Designing a minibinder for a C_GCAxxG_C_C family protein

The surface covered by the binder is formed by two helical stretches of the target, a bacterial C_GCAxxG_C_C family protein, and by nearby loops. It combines methionine, proline, tryptophan and isoleucine with charged and polar side chains. All structures and binding outcomes here are computed from modelled complexes, not measured.

The target sequence is: MDAKKAVKRHLMRGSCCSEALIRFGLELLQEDEDERLTSAASALCNGMFSGGVCGGLTGGCLLLGMVDRSAAPELCQEFCEWFEVTFASQYASIHCRDILGEDPWNKIERCQPMIMEIADKCQELLVEHGLIEEVEG

The starting binder, 76 residues long, is: QSIEELLENGKSKIQAMVDAGESEEEIVEKGIQFINLVKERSGSNAEAIEEAFRKLRQVLSEEIVEAVEEFLEENQ

A model of the two together, with the target as the first chain:
Amino acid sequence: MDAKKAVKRHLMRGSCCSEALIRFGLELLQEDEDERLTSAASALCNGMFSGGVCGGLTGGCLLLGMVDRSAAPELCQEFCEWFEVTFASQYASIHCRDILGEDPWNKIERCQPMIMEIADKCQELLVEHGLIEEVEG
Amino acid sequence: QSIEELLENGKSKIQAMVDAGESEEEIVEKGIQFINLVKERSGSNAEAIEEAFRKLRQVLSEEIVEAVEEFLEENQ
């Protein structure tokens, strides 16, 4: 599916970082809404509401583990390595407080595009590992 | 940055898009994002959200503000 568009839609509808990624994951698996799962995922948003580790990074890991627990160690290692190369070099940190800085609009200018790329990368990894099928659009 | 500063910065950012002749679709999207930022920073405080819409009406036509409102109502 168009992962970037799908997760952007969840963000625009008011889901936060990790929550939006899990809503995307449920949609990707063609599963119903799961309020307990999305509520739990929301606790990782905004660096656990403390400026800690990026909710896109932790939310991406949750998404990969949600799809296949036995594959999660390998998938999360590959994902985290990609995240480090792709974003940590740009923002000099994996922490929400550092990525956002002082301008709240960085939630839109930096975080939204980053979460869109994360959704796309997670889908790519899942397809490459044979855990989901690529659906031609 | 205070909620008052966020409200004024948001108004200015959207005014700049209007002045630059950006498309209505892009302006509506930015308006939605502005309201969502205000909701997040204010803990969904009703007065803050109302003020955010007042800021939008200062720089946008009622047609565009209604599009923002419709999106947020339909997707809640």

The binder's second helix supplies most of the interface, facing target M12, W105, K107 and I108. Its first helix reaches target P104 and W105, and its fourth meets target M12 and R13. Each step mutates the parent, meaning the best design so far, and is compared with it.

Carrying F to Y at position 34, the binder is predicted to bind like the parent. Either ring rests against target W105 from the second helix, and the added hydroxyl finds no hydrogen-bond partner on the target. The parent stays.

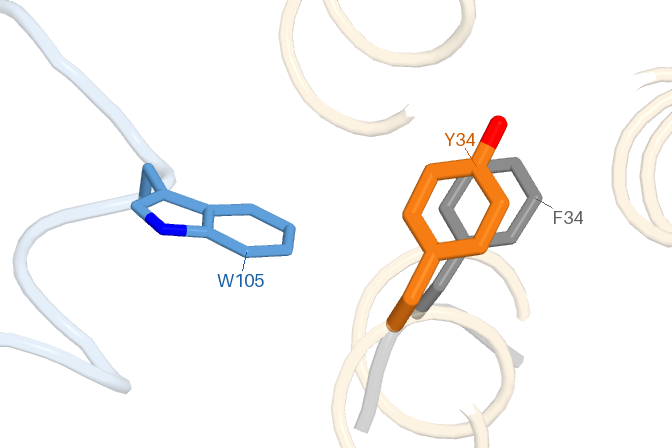
F to Y at position 34 beside target W105, with the old side chain gray, the new one orange and target residues blue. These views use one predicted model apiece and draw its polar contacts as dashes; the text goes by what most predictions agree on, which may be fewer bonds.

In silico, the variant with Q to A at position 1 and N to Q at position 9 has an affinity on par with the parent's. At the binder's tip, alanine touches target P104 as glutamine does. In the first helix, N9 only grazes target W105, whereas the longer Q9 lies against it and forms a hydrogen bond. Binder K30 loses W105, however, and neither mutation is kept.

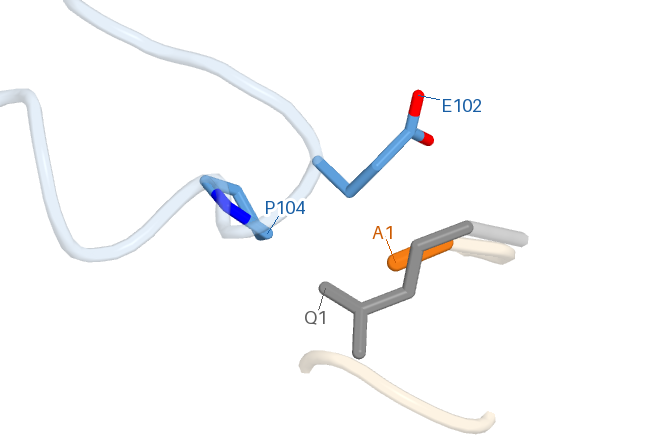
Q to A at position 1, with target E102 and P104.

Against the target, the variant with K to R at position 30 and L to Q at position 37 is predicted to perform far worse than the parent. In the second helix, R30 keeps lysine's contact with target W105 and adds I108. Q37 hydrogen-bonds to the backbone of target P104 but gives up leucine's contacts with W105 and K107. Lost nonpolar packing is a plausible cause, though the two mutations are not separated.

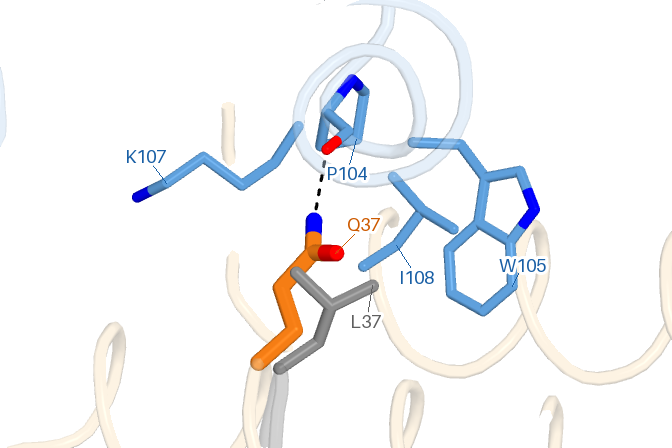
L to Q at position 37, with target P104, W105, K107 and I108.

Let's talk about K to R at position 13 with R to A at position 41. Together they leave predicted binding about the same. Binder R13 retains lysine's contact with target W105 and adds salt bridges to D103 and E109, while A41 drops a glancing contact with target P104. The new charge pairs bring no net gain, perhaps because water competes for them, so the parent stands.

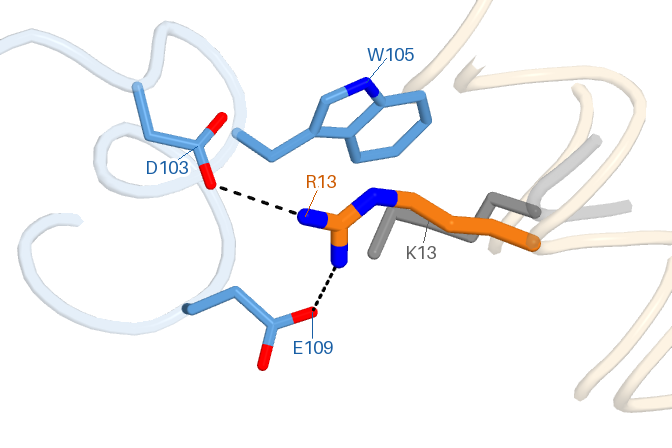
K to R at position 13, with target D103, W105 and E109.

If the binder is given L to V at position 37, it is expected to bind worse. The shorter, branched valine touches target I108 but no longer reaches W105 or K107. This mutation comes alone, so it suggests that leucine's shape matters as well as its nonpolar character.

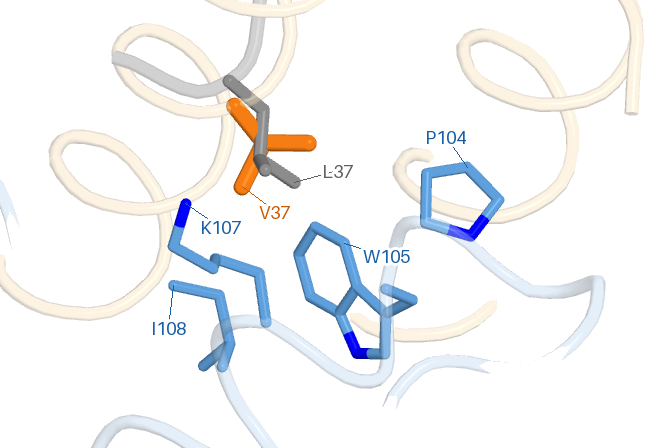
L to V at position 37, with target P104, W105, K107 and I108.

With N to V at position 75, predicted binding matches the parent's. Valine, in the fourth helix, still leans on target R13 but cannot make asparagine's hydrogen bond to it. That bond appears dispensable, although the parent keeps N75.

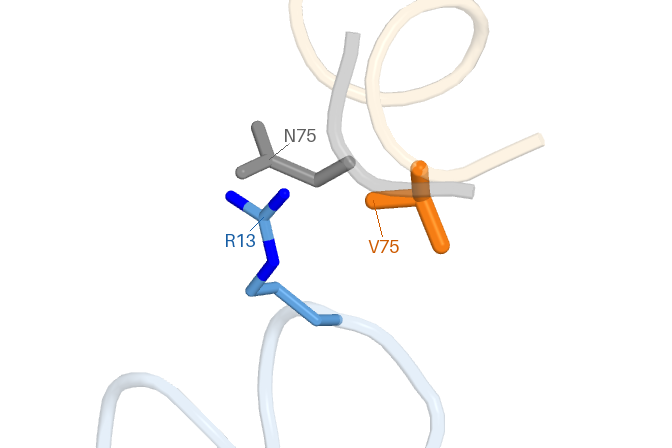
N to V at position 75, with target R13.

The computed affinity of the variant with F to L at position 34 is level with the parent's. Leucine takes over the contact with target W105, so an aromatic ring seems unnecessary here. F34 remains.

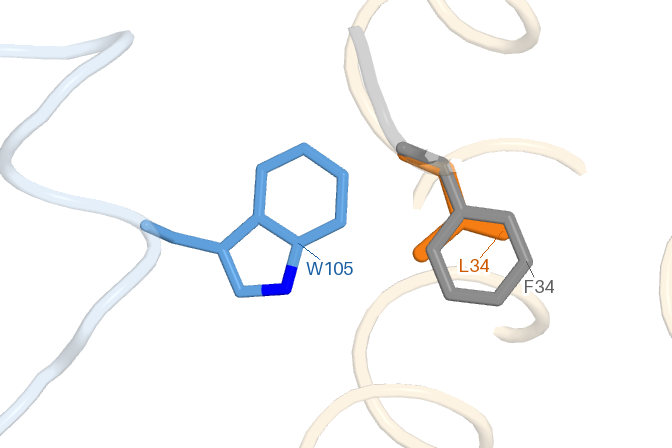
F to L at position 34, with target W105.

The variant with E to Y at position 29 and L to F at position 37 performs worse than the parent in the model. In the second helix, Y29 trades glutamate's salt bridge with target K8 for packing against it, keeps M12, and gains M116 and a hydrogen bond to Q112. F37 adds target P104 and I108 to leucine's contacts. Meanwhile binder K30 loses target W105 and binder Q33 loses M12. The larger rings may disturb their neighbours' fit, but the contacts do not clearly explain the decline.

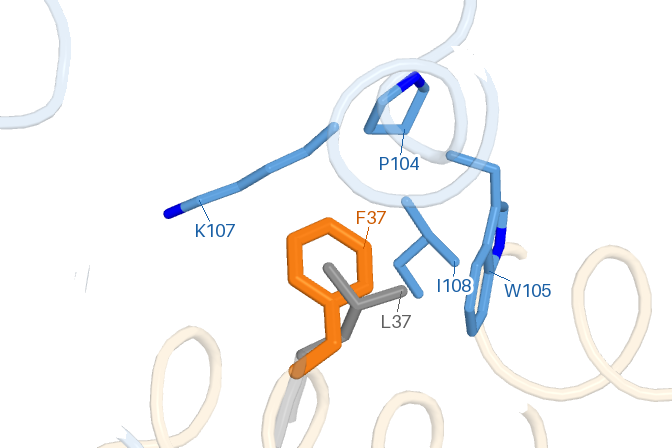
L to F at position 37, with target P104, W105, K107 and I108.

Consider N to D at position 9. It doesn't change predicted binding appreciably. Both side chains merely brush target W105, so the new negative charge has little to interact with in this parent, which is retained.

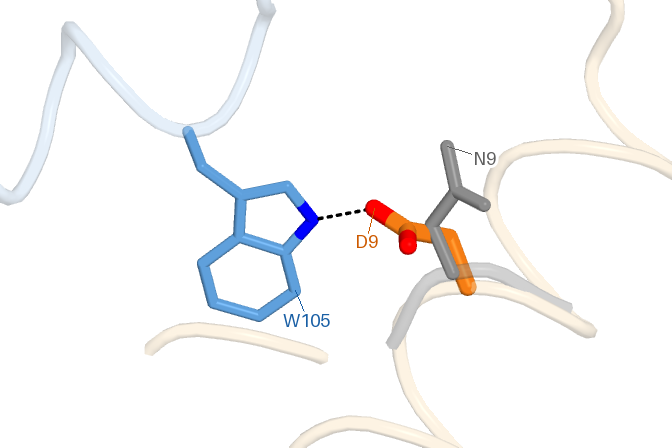
N to D at position 9, with target W105.

Given Q to L at position 33, the binder is expected to bind better. Glutamine, in the second helix, lies between target M12 and I108 and hydrogen-bonds to Q112. Leucine gives up that bond and nestles against all three, probably suiting these largely nonpolar surroundings better. Other contacts shift too: binder N9 and K13 gain a hydrogen bond and a salt bridge to target D103, and binder I14 meets W105 as L6, K30 and L37 leave it. This variant becomes the parent.

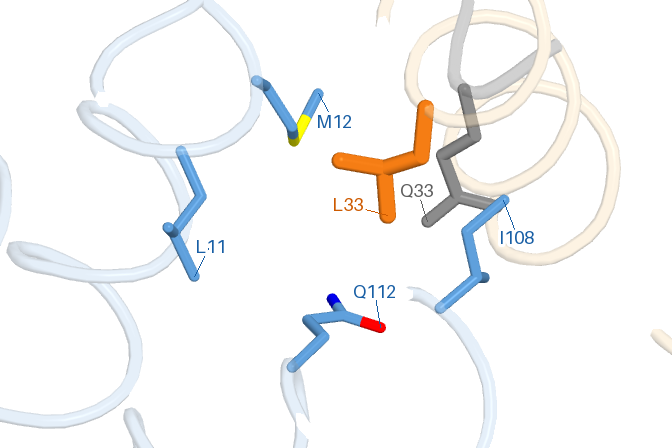
Q to L at position 33, with target L11, M12, I108 and Q112.

Carrying F to W at position 34 and N to E at position 75, the binder is predicted to bind like its new parent. W34 keeps target W105 and extends to I108, which binder L37 loses. E75 stays against target R13 without the hydrogen bond and, despite its opposite charge, forms no salt bridge. Neither is carried forward.

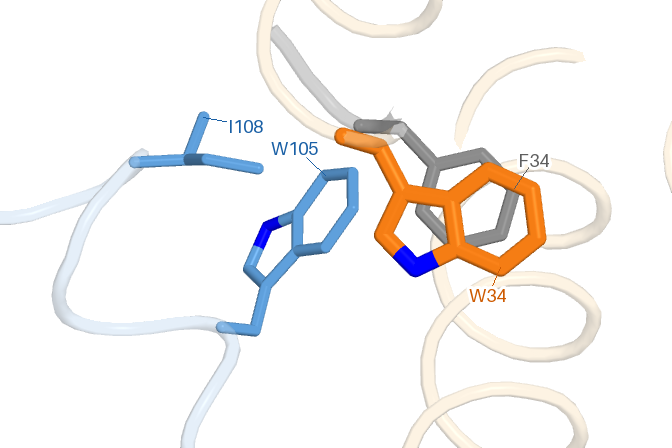
F to W at position 34, with target W105 and I108.

In silico, N to D at position 9 lowers affinity relative to the current parent. Binder N9 now hydrogen-bonds to target D103, and aspartate replaces that bond with like charges close together. Repulsion is the likely cause, which would explain why the same mutation is neutral in the earlier parent, where this contact is absent.

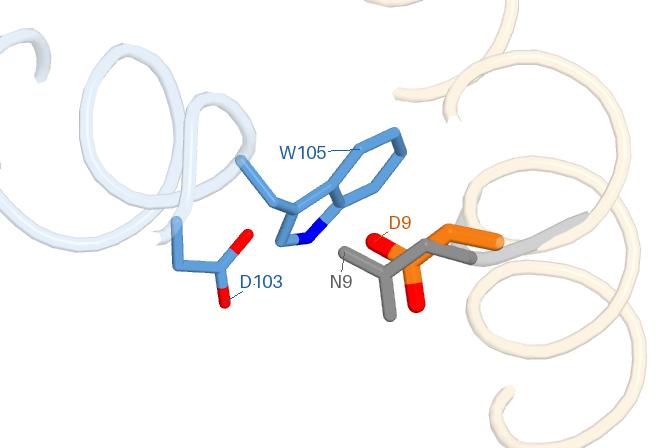
N to D at position 9, with target D103 and W105.

Against the target, the variant with L to R at position 33 and L to V at position 37 is predicted to perform far worse than the parent. R33 keeps leucine's partners and adds hydrogen bonds to target Q112 and the L11 backbone, but it brings a charge between nonpolar side chains, which may be costly. V37 holds target K107 and I108 but loses P104. Valine alone is unfavorable in the earlier parent, so arginine cannot be assigned the whole loss.

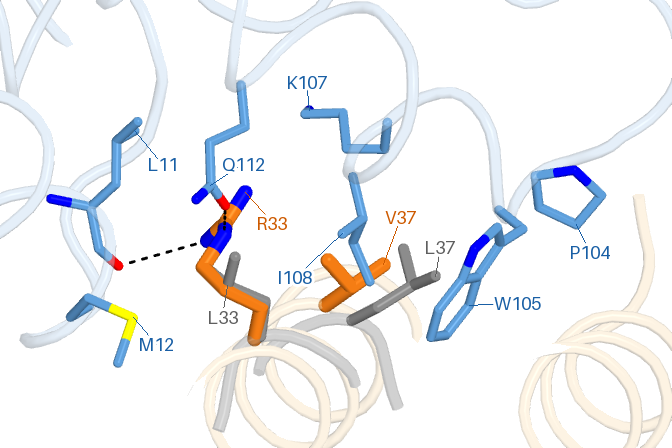
L to R at position 33 and L to V at position 37, with target L11, M12, P104, W105, K107, I108 and Q112.

Let's talk about N to M at position 36 with L to Y at position 37. The pair greatly hurts predicted binding. N36, in the second helix, hydrogen-bonds to the backbone of target L11 and M12, whereas methionine only rests against G14. Y37 gains a hydrogen bond to the target P104 backbone but loses I108. Both the abandoned backbone bonds and the bulky ring may contribute.

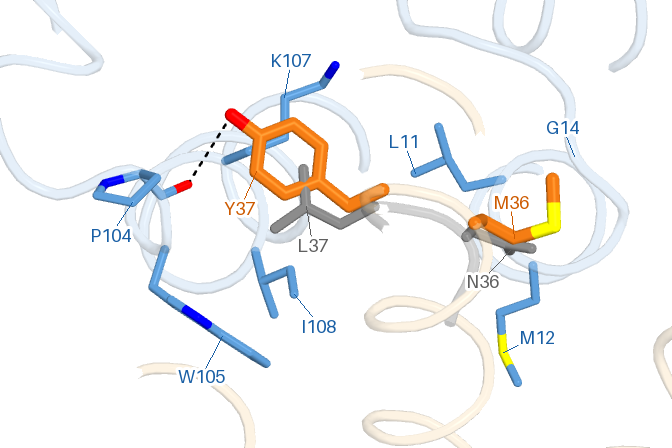
N to M at position 36 and L to Y at position 37, with target L11, M12, G14, P104, W105, K107 and I108.

If the binder is given E to A at position 40 and F to S at position 71, it is expected to bind worse. In the second helix, E40 supplies a hydrogen bond to target N46 and a salt bridge to K107. In the fourth, F71 covers target M12 and R13. Neither small replacement keeps a lasting contact, and their separate costs are unknown.

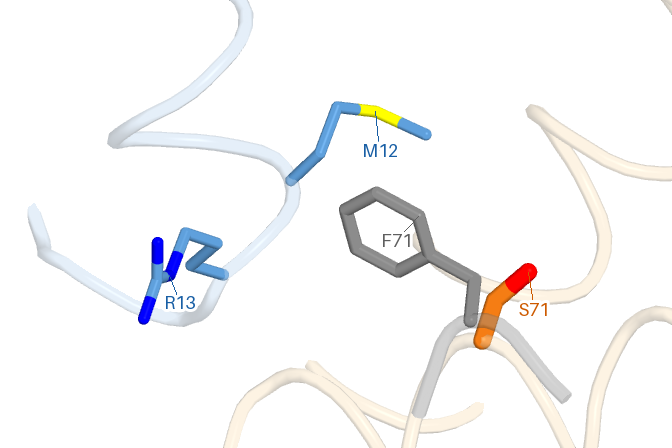
F to S at position 71, with target M12 and R13.

Carrying N to H at position 36 and R to H at position 41, the binder is predicted to bind better than the parent. H36 hydrogen-bonds to the backbone of target M12 and G14, where asparagine uses L11 and M12, and also lays its ring against both residues. H41 only skims target P104, which arginine contacts more fully, and binder L37 regains target W105. Combining backbone bonds with packing may explain the gain, but neither histidine is tested alone. Both are kept.

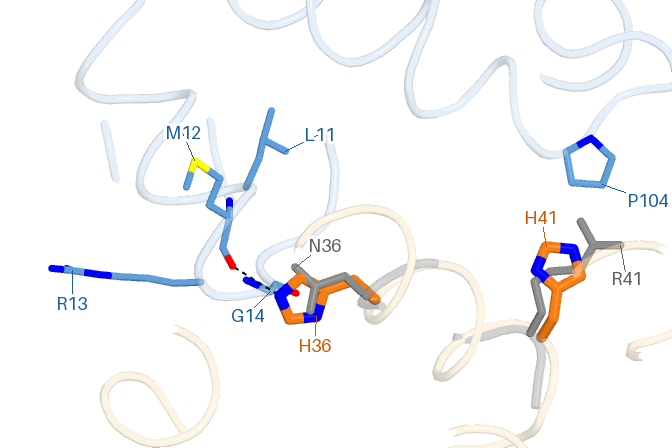
N to H at position 36 and R to H at position 41, with target L11, M12, R13, G14 and P104.

The best design thus carries L33, H36 and H41. It is predicted to bind far better than the starting binder, with a confidently modelled interface.

Its sequence is: QSIEELLENGKSKIQAMVDAGESEEEIVEKGILFIHLVKEHSGSNAEAIEEAFRKLRQVLSEEIVEAVEEFLEENQ

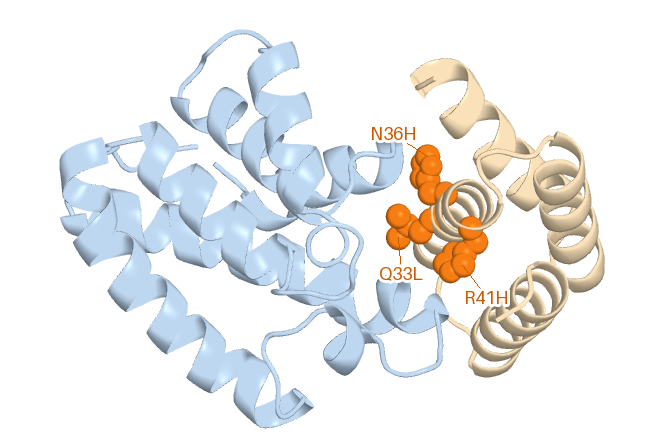
The whole final complex, with the target pale blue, the binder pale orange and side chains that differ from the start as orange spheres.

For this target, the predictions favor an interface carried by the binder's second helix, with leucine at position 33 between target M12 and I108, and leucine at 37 against P104, W105, K107 and I108. Every variant replacing L37 is predicted to bind worse, though only valine is tested alone. Position 36 appears to suit a side chain that hydrogen-bonds to the target backbone around M12, with histidine preferred in combination with H41. Binder E40 and F71 are best retained, as is E29 opposite target K8, on the evidence of paired mutations. Position 34 tolerates various large side chains against target W105, and position 75 is permissive. The predictions argue against a negative charge close to target D103, against smaller, bulkier or polar replacements at 37, and, less certainly, against arginine at 33.